User: Which surface of acylphosphatase does this antibody Fv cover?

Target: MTHRQIQTHVLVTGRVQGVSYRAATRKMALQLNLRGWVRNLPDGRVEAVFAGVEPSVHAMVAWCQRGPLHAAVSDVATARQPIEAFSGFDIRPTPPAPQDPPDAATE

Starting design: VH: QVQLQQWGAGLLKPSETLSLTCAVYGGSISGRVWSWIRQPPGKGLEWIGEIFFVGIADYNPSLKSRVTMSVDTSKNQFSLKVSSVTAADTAVYFCARIGKASPEPDVWGKGTTVTVSS VL: QSVLTQPPSASGTPGQRVSISCSGSSSNIGRFSVWWYQQLPGTAPKLLIFDNNKRPSGVPDRFSGSKSGTSASLAISGLRSEDEADYYCAAVDISAGAKVFGTGTKVTVL

Predicted structure:
Amino acid sequence: MTHRQIQTHVLVTGRVQGVSYRAATRKMALQLNLRGWVRNLPDGRVEAVFAGVEPSVHAMVAWCQRGPLHAAVSDVATARQPIEAFSGFDIRPTPPAPQDPPDAATE
Amino acid sequence: QVQLQQWGAGLLKPSETLSLTCAVYGGSISGRVWSWIRQPPGKGLEWIGEIFFVGIADYNPSLKSRVTMSVDTSKNQFSLKVSSVTAADTAVYFCARIGKASPEPDVWGKGTTVTVSS
Amino acid sequence: QSVLTQPPSASGTPGQRVSISCSGSSSNIGRFSVWWYQQLPGTAPKLLIFDNNKRPSGVPDRFSGSKSGTSASLAISGLRSEDEADYYCAAVDISAGAKVFGTGTKVTVL
Repeated sequence: MTHRQIQTHVLVTGRVQGVSYRAATRKMALQLNLRGWVRNLPDGRVEAVFAGVEPSVHAMVAWCQRGPLHAAVSDVATARQPIEAFSGFDIRPTPPAPQDPPDAATE
Repeated sequence: QVQLQQWGAGLLKPSETLSLTCAVYGGSISGRVWSWIRQPPGKGLEWIGEIFFVGIADYNPSLKSRVTMSVDTSKNQFSLKVSSVTAADTAVYFCARIGKASPEPDVWGKGTTVTVSS
Repeated sequence: QSVLTQPPSASGTPGQRVSISCSGSSSNIGRFSVWWYQQLPGTAPKLLIFDNNKRPSGVPDRFSGSKSGTSASLAISGLRSEDEADYYCAAVDISAGAKVFGTGTKVTVL
């Protein structure tokens, strides 16, 4: 019997940037034979996508609650996604911060 | 409720390898982080390291070259090895479970006294 | 840097208030939460205070914690003979890359 493949989007809140969270996430994901990516967000959160066999994705999400030694996780939000094809597990660049709406004073 | 039982050789000679095992009862080793902490006689506590149930560990850098931790999920156990022991490794060794969203131990074993002869 | 310093001893009579300091640095207490452990003679440590000032279920409210800057404090009000134990603070230390414990304080009930 083959295990179901799933994909889960994760948002991690807390003291999670500047504590090696992304590197530790990639190391753990590779150990669990997961694909996807992880990145820092401009608002201080860590965002990740994990794709693989369901038990391994669940283990990965459980680990996200703890994180690396220096992390202090306050929340882990998850959402199921449609499966995508990934070739590995990447650390992605931080996306641009949302821009404020234009006003007359802003250049 | 989770309980930890630990065992291993209590008397060693210098240069030998310390080997301790911790069994988890009343709960599963899966999904959690597990740790070893030691306490030399009459002294304070020293964190040795911790291991996530799939086998990925973080060690105290002061000990990292000599320490290995492992997990056996089929036996619901995790283990510590410390190589090349000296008198400085004489201590009570505790196994522990790390809190779910917390960096700190929430359940402790009773301790194993390890003496390294001179 | 990697050491959290506590007084080696503290004492009081039953009913008194005893305070234990824990002095650290910007690499530990200044950045991370402080935890406190009680170790009764011949036993394993037991969690007493977590996340600076919170008590686990079953810990009496006469135990309280606080943190300011790079220092933390444990207070025991209404001191009882069963409080005679060693007390340790703990924090993560980013410079050491490790969890560090305080030097320990023996509390004696006179």

Reply: It covers a helical face and the loop beside it. The heavy chain lies across target Met28, Ala59 and Trp63, with heavy Glu50 forming a salt bridge to target Arg66. The light chain meets target Leu69 and His70 in the loop. Numbering is sequential along each chain. All structures and binding outcomes here come from computed models of the complex, not from measurements.

User: What does heavy F53V do to complex formation?

Reply: Complex formation is predicted to be strongly disfavoured. Heavy Phe53, in CDR-H2, rests against target Ala59. Valine may be too short to reach that small side chain, though the mutant cannot be placed reliably on the target. The start remains the working design.

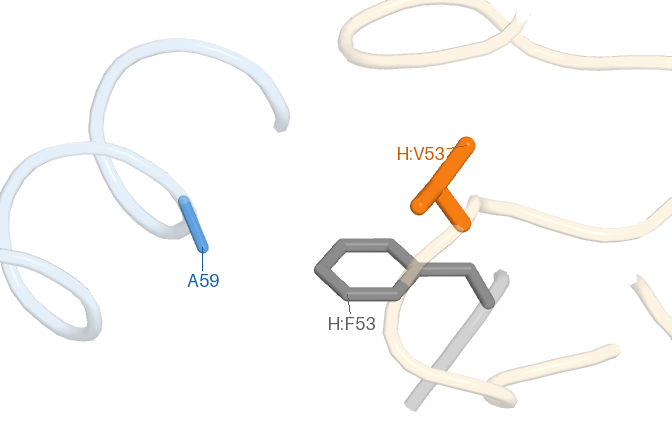
Heavy F53V beside target Ala59, with the old side chain gray, the new one orange and the target blue. Here and below, any dashes link polar atoms that lie close in one sampled model; a bond that most other predictions lack is treated as absent in the text.

User: Should I expect light V92L to boost binding?

Reply: No, expect a decline. Light Val92, in CDR-L3, sits against target His70. Leucine is also hydrophobic but reaches further, so it may crowd the target loop. The model gives no dependable pose to confirm that, and valine stays.

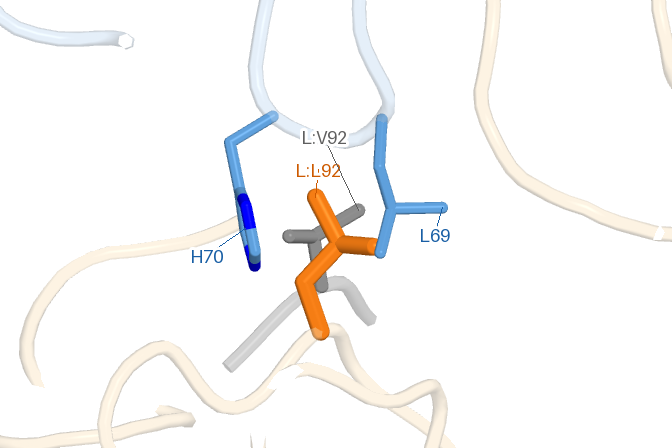
Light V92L beside target Leu69 and His70.

User: Is binding diminished in the heavy V54L + heavy I56V + light R31K mutant?

Reply: Yes, it is predicted to be diminished. In CDR-H2, heavy Val54 contacts target Met28 and Leu32, while heavy Ile56 covers target Lys27, Met28 and Gln31. Resizing both may disturb their fit. Light Arg31 lies near target Arg15, and lysine keeps the same positive charge. The new contacts are uncertain, no single mutation can be blamed, and none is kept.

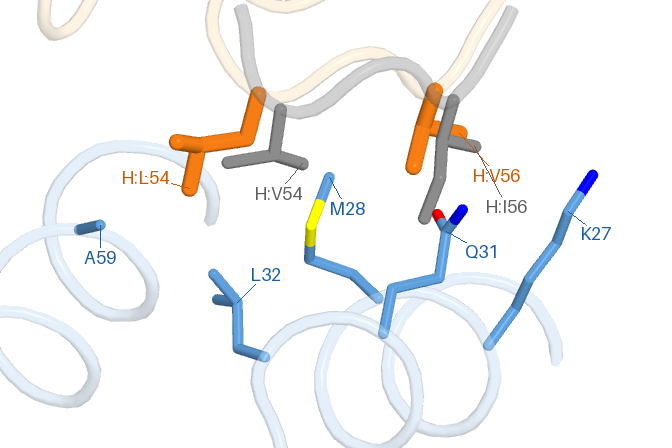
Heavy V54L + I56V with target Lys27, Met28, Gln31 and Leu32.

User: Would heavy V54A bind weaker than the working design, or stronger?

Reply: Weaker, the prediction says. Its binding geometry is unresolved, but alanine plausibly gives up hydrophobic contact with target Met28 and Leu32. Leucine also appears here in a losing combination, so the position may need a particular fit more than bulk. Valine stays.

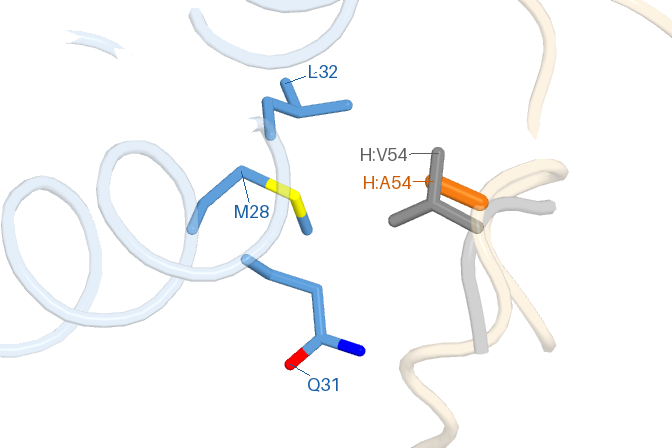
Heavy V54A with target Met28, Gln31 and Leu32.

User: Does heavy G31N + A101G tend to improve or spoil binding?

Reply: It tends to improve it in the model. In CDR-H1, heavy Gly31 only grazes target Ala62, whereas asparagine has a side chain to lay against it. In CDR-H3, heavy Ala101 brushes target Gln65 and Val73, while glycine makes a backbone-to-backbone hydrogen bond with Gln65, perhaps because the loop can settle differently. Light Arg31 also gains a backbone hydrogen bond with target Arg15. Either mutation could be responsible, and both enter the working design.

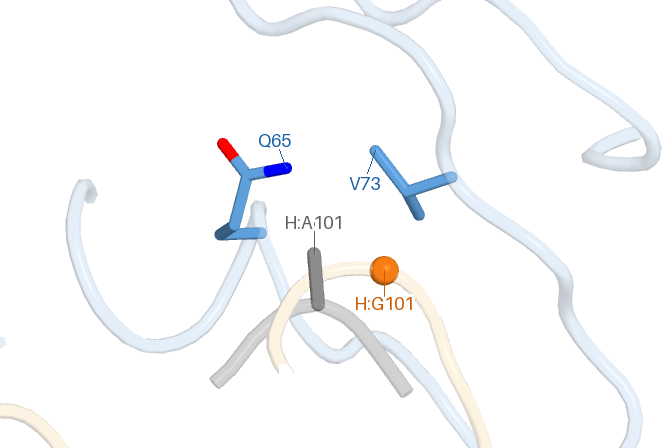
Heavy A101G with target Gln65 and Val73.

User: Would heavy F52V + heavy I98Y + light A98V bind any differently?

Reply: Yes, far more weakly by prediction, with no trustworthy pose. Heavy Phe52 lies against target Met28, Ala59 and Trp63, a hydrophobic patch that valine would probably underfill. Tyrosine adds bulk where heavy Ile98 meets target Arg66, as does valine where light Ala98 skims target Leu69. Their effects cannot be separated, and all are dropped.

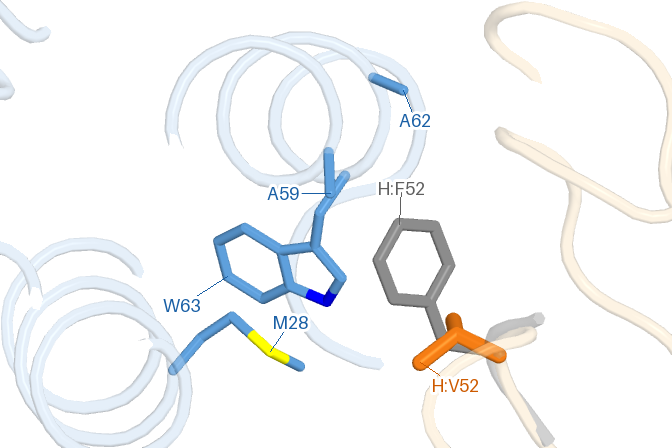
Heavy F52V, laid onto the working design's pose, with target Met28, Ala59, Ala62 and Trp63.

User: Predict the effect of heavy V33F on complex formation.

Reply: Complex formation is predicted to be strongly favoured. Heavy Val33, in CDR-H1, contacts target Arg66, and phenylalanine keeps that contact while reaching target Trp63. An aromatic ring suits both the tryptophan ring and arginine's flat, charged end, which likely explains the gain. Heavy Ser102 also gains a backbone hydrogen bond with target Arg66, and light Lys99 no longer holds its positive charge near that arginine. The mutation joins the working design.

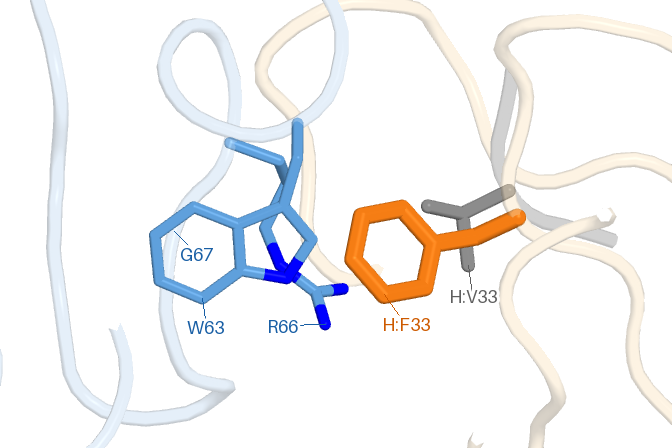
Heavy V33F with target Trp63, Arg66 and Gly67.

User: Should I expect a boost from heavy F52N + G101W + S102Q?

Reply: No, expect a steep decline. Asparagine replaces the ring against target Met28 and Trp63 with a small polar group. Tryptophan adds great bulk where heavy Gly101 now just brushes target Gln65 and Arg66, and glutamine may disturb the backbone hydrogen bond between heavy Ser102 and that arginine. These remain possibilities, since the mutant has no convincing placement. The working design stands.

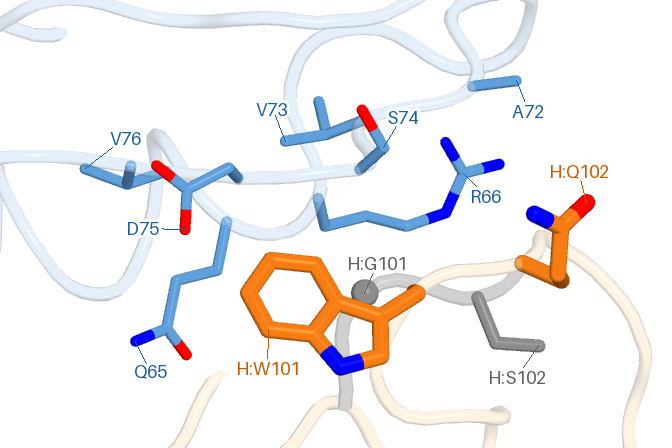
Heavy G101W + S102Q with target Gln65, Arg66 and Ala72 through Val76.

User: Is binding diminished with heavy I56F + heavy S102G + light I94R?

Reply: Yes, modelled binding is diminished. Heavy Phe56 keeps isoleucine's contacts with target Met28 and Gln31 and adds Lys27. However, heavy Gly102 loses the hydrogen bond with target Arg66, and light Lys99 is again near that like charge. Light Arg94 only skims target Gly18 and His70, where isoleucine rests firmly on the histidine. The losses may outweigh the added packing, and nothing is carried forward.

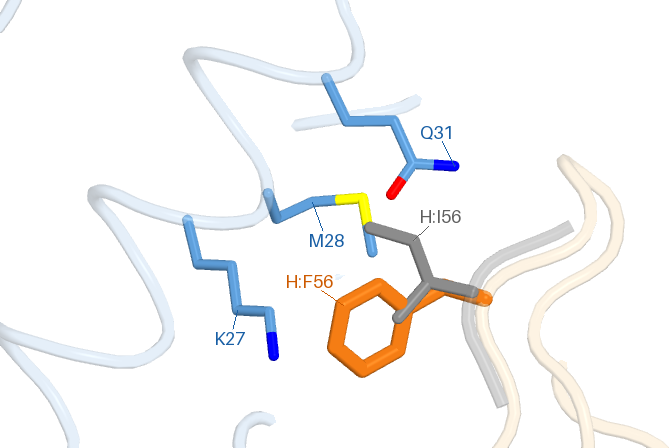
Heavy I56F with target Lys27, Met28 and Gln31.

User: Would heavy F52G + P103L bind weaker or stronger?

Reply: Much weaker, according to the prediction. Glycine removes the whole side chain that meets target Met28 and Trp63. Heavy Pro103 has only glancing contact with target Arg66 and Leu69, but losing its rigid ring could reshape CDR-H3. Without a reliable structure, either explanation stays open. Neither mutation is kept.

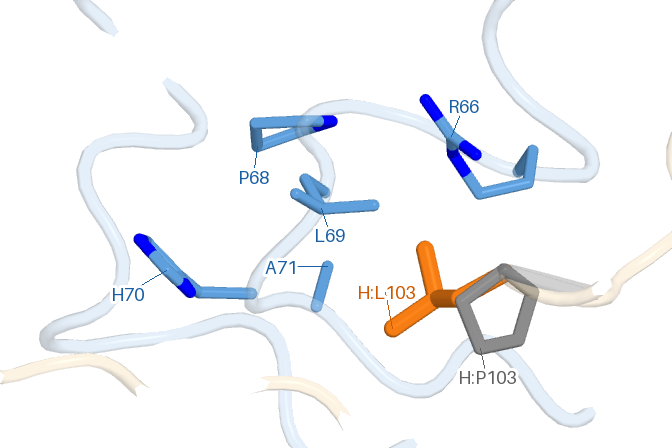
Heavy P103L, laid onto the working design's pose, with target Arg66, Pro68, Leu69 and His70.

User: Does heavy F33Y + I56V improve binding or spoil it?

Reply: It seems to do neither in the model. Heavy Tyr33 preserves the ring contacts with target Trp63 and Arg66 and adds a hydrogen bond to Trp63. Heavy Val56 still covers target Met28 and Gln31, and also meets Lys27. A backbone hydrogen bond appears between heavy Val54 and target Gln31, while the one between heavy Ser102 and target Arg66 disappears. These changes may cancel, and the working design is unchanged.

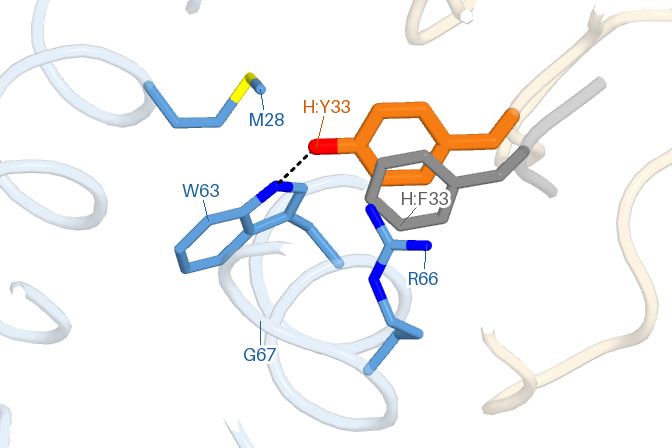
Heavy F33Y with target Met28, Trp63 and Arg66.

User: Would heavy I98D + light I94L + light G97D bind any differently?

Reply: Yes, it is predicted to bind more strongly. Heavy Ile98 hardly reaches target Arg66 in the working design, whereas aspartate forms a salt bridge with it. Light Asp97 turns glycine's faint contact with target His70 into a hydrogen bond, and light Leu94 maintains the packing on that histidine.

Elsewhere, heavy Val54 gains a backbone hydrogen bond with target Gln31, and light Arg31 settles against target Arg15. Target Arg66 loses its bond with heavy Ser102 and has light Lys99 nearby again. The new polar pairings plausibly outweigh those costs, though no mutation is tested alone. All three enter the working design.

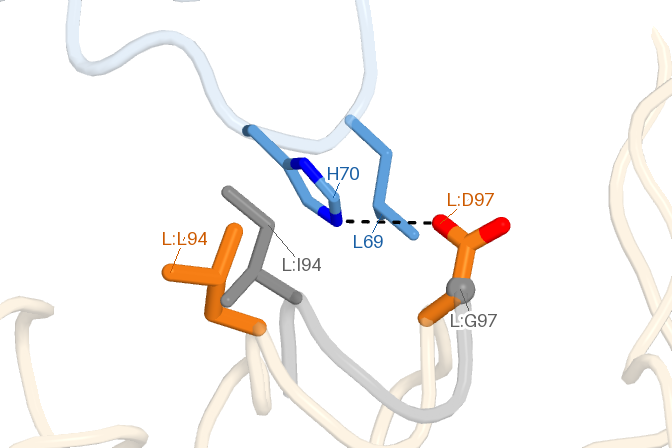
Light I94L + G97D with target Leu69 and His70.

User: Predict how heavy P103Q affects complex formation.

Reply: It is predicted to leave complex formation about the same. Proline only brushes target Arg66, while glutamine lies against target Arg66 and Leu69, hydrogen bonding to the former and to the latter's backbone. These richer contacts do not explain the flat result. Proline stays.

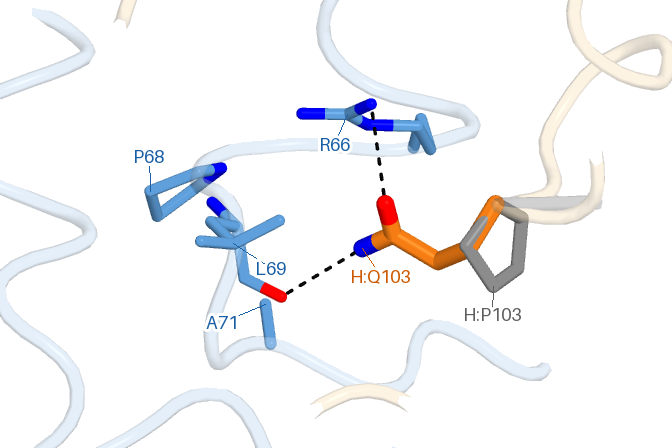
Heavy P103Q with target Arg66, Pro68, Leu69 and Ala71.

User: Should I expect heavy G101T to boost binding?

Reply: No, expect essentially no change. Like glycine, threonine only grazes target Gln65 and Arg66, adding a faint touch on Val73. This position seems to have room for a modest side chain without rewarding it. Glycine stays.

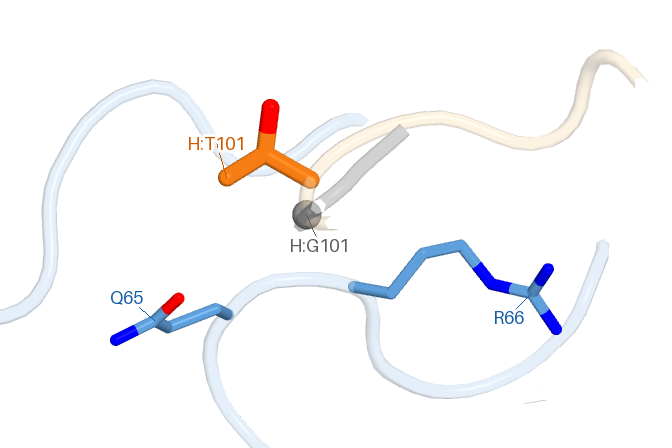
Heavy G101T with target Gln65 and Arg66.

User: Is binding diminished in the heavy F52M + light L94V mutant?

Reply: Yes, predicted binding is greatly diminished. Heavy Met52 still meets target Met28 and Trp63 and adds Ala59, and light Val94 still meets target His70. The losses are elsewhere: heavy Val54's backbone hydrogen bond with target Gln31, heavy Ile56's contact with target Lys27, and light Arg31's packing against target Arg15. Flexible methionine may brace CDR-H2 less well than a ring, but the shorter valine could also contribute. Both are dropped.

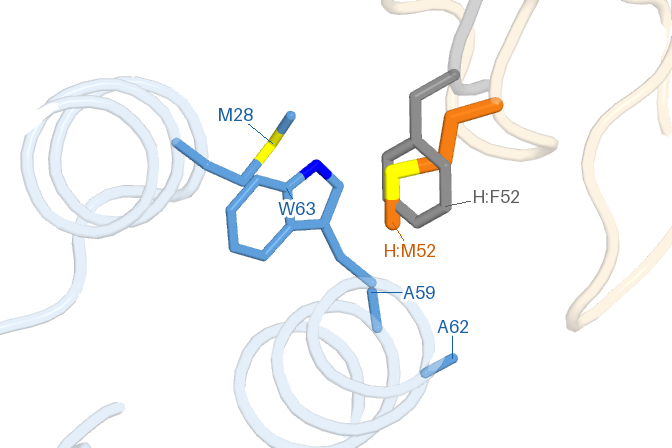
Heavy F52M with target Met28, Ala59, Ala62 and Trp63.

User: Which design ranks best overall?

Reply: The working design with heavy G31N + V33F + I98D + A101G and light I94L + G97D. It is predicted to bind far better than the start, and its interface is modelled with confidence.

Final design: VH: QVQLQQWGAGLLKPSETLSLTCAVYGGSISNRFWSWIRQPPGKGLEWIGEIFFVGIADYNPSLKSRVTMSVDTSKNQFSLKVSSVTAADTAVYFCARDGKGSPEPDVWGKGTTVTVSS VL: QSVLTQPPSASGTPGQRVSISCSGSSSNIGRFSVWWYQQLPGTAPKLLIFDNNKRPSGVPDRFSGSKSGTSASLAISGLRSEDEADYYCAAVDLSADAKVFGTGTKVTVL

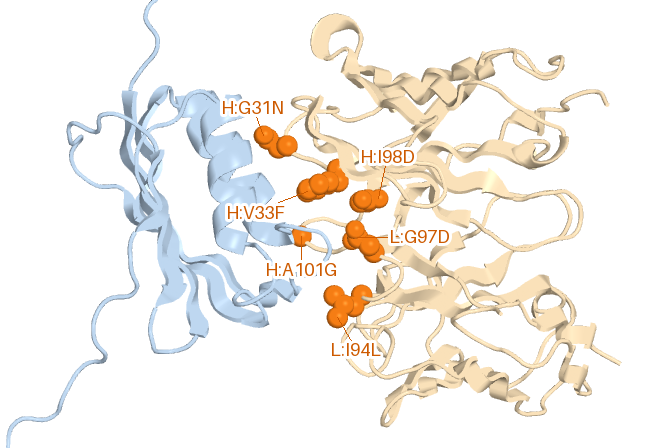
The whole final complex, with the target pale blue, the binder pale orange and side chains that differ from the start as orange spheres.

User: What does this target want from a binder?

Reply: The predictions favour aromatic rings on the helical face. The clearest cases are heavy Phe33 against target Trp63 and Arg66, where tyrosine also appears acceptable, and heavy Phe53 against target Ala59. Heavy Phe52, on target Met28 and Trp63, looks important too: every mutant replacing it fares far worse, although each carries other mutations. Beside these rings, branched hydrophobic residues at heavy 54 and 56 suit the area around target Met28.

They also favour acidic partners for target Arg66, at heavy Glu50 and Asp98. Target His70 is best served by hydrophobic packing from light Phe32 and Leu94, together with a hydrogen bond from light Asp97.

The models argue against shrinking heavy 53 or 54, lengthening light 92 and, less directly, removing the ring at heavy 52 or placing arginine at light 94. Extra contacts alone are not enough, as glutamine at heavy 103 adds several with no predicted gain.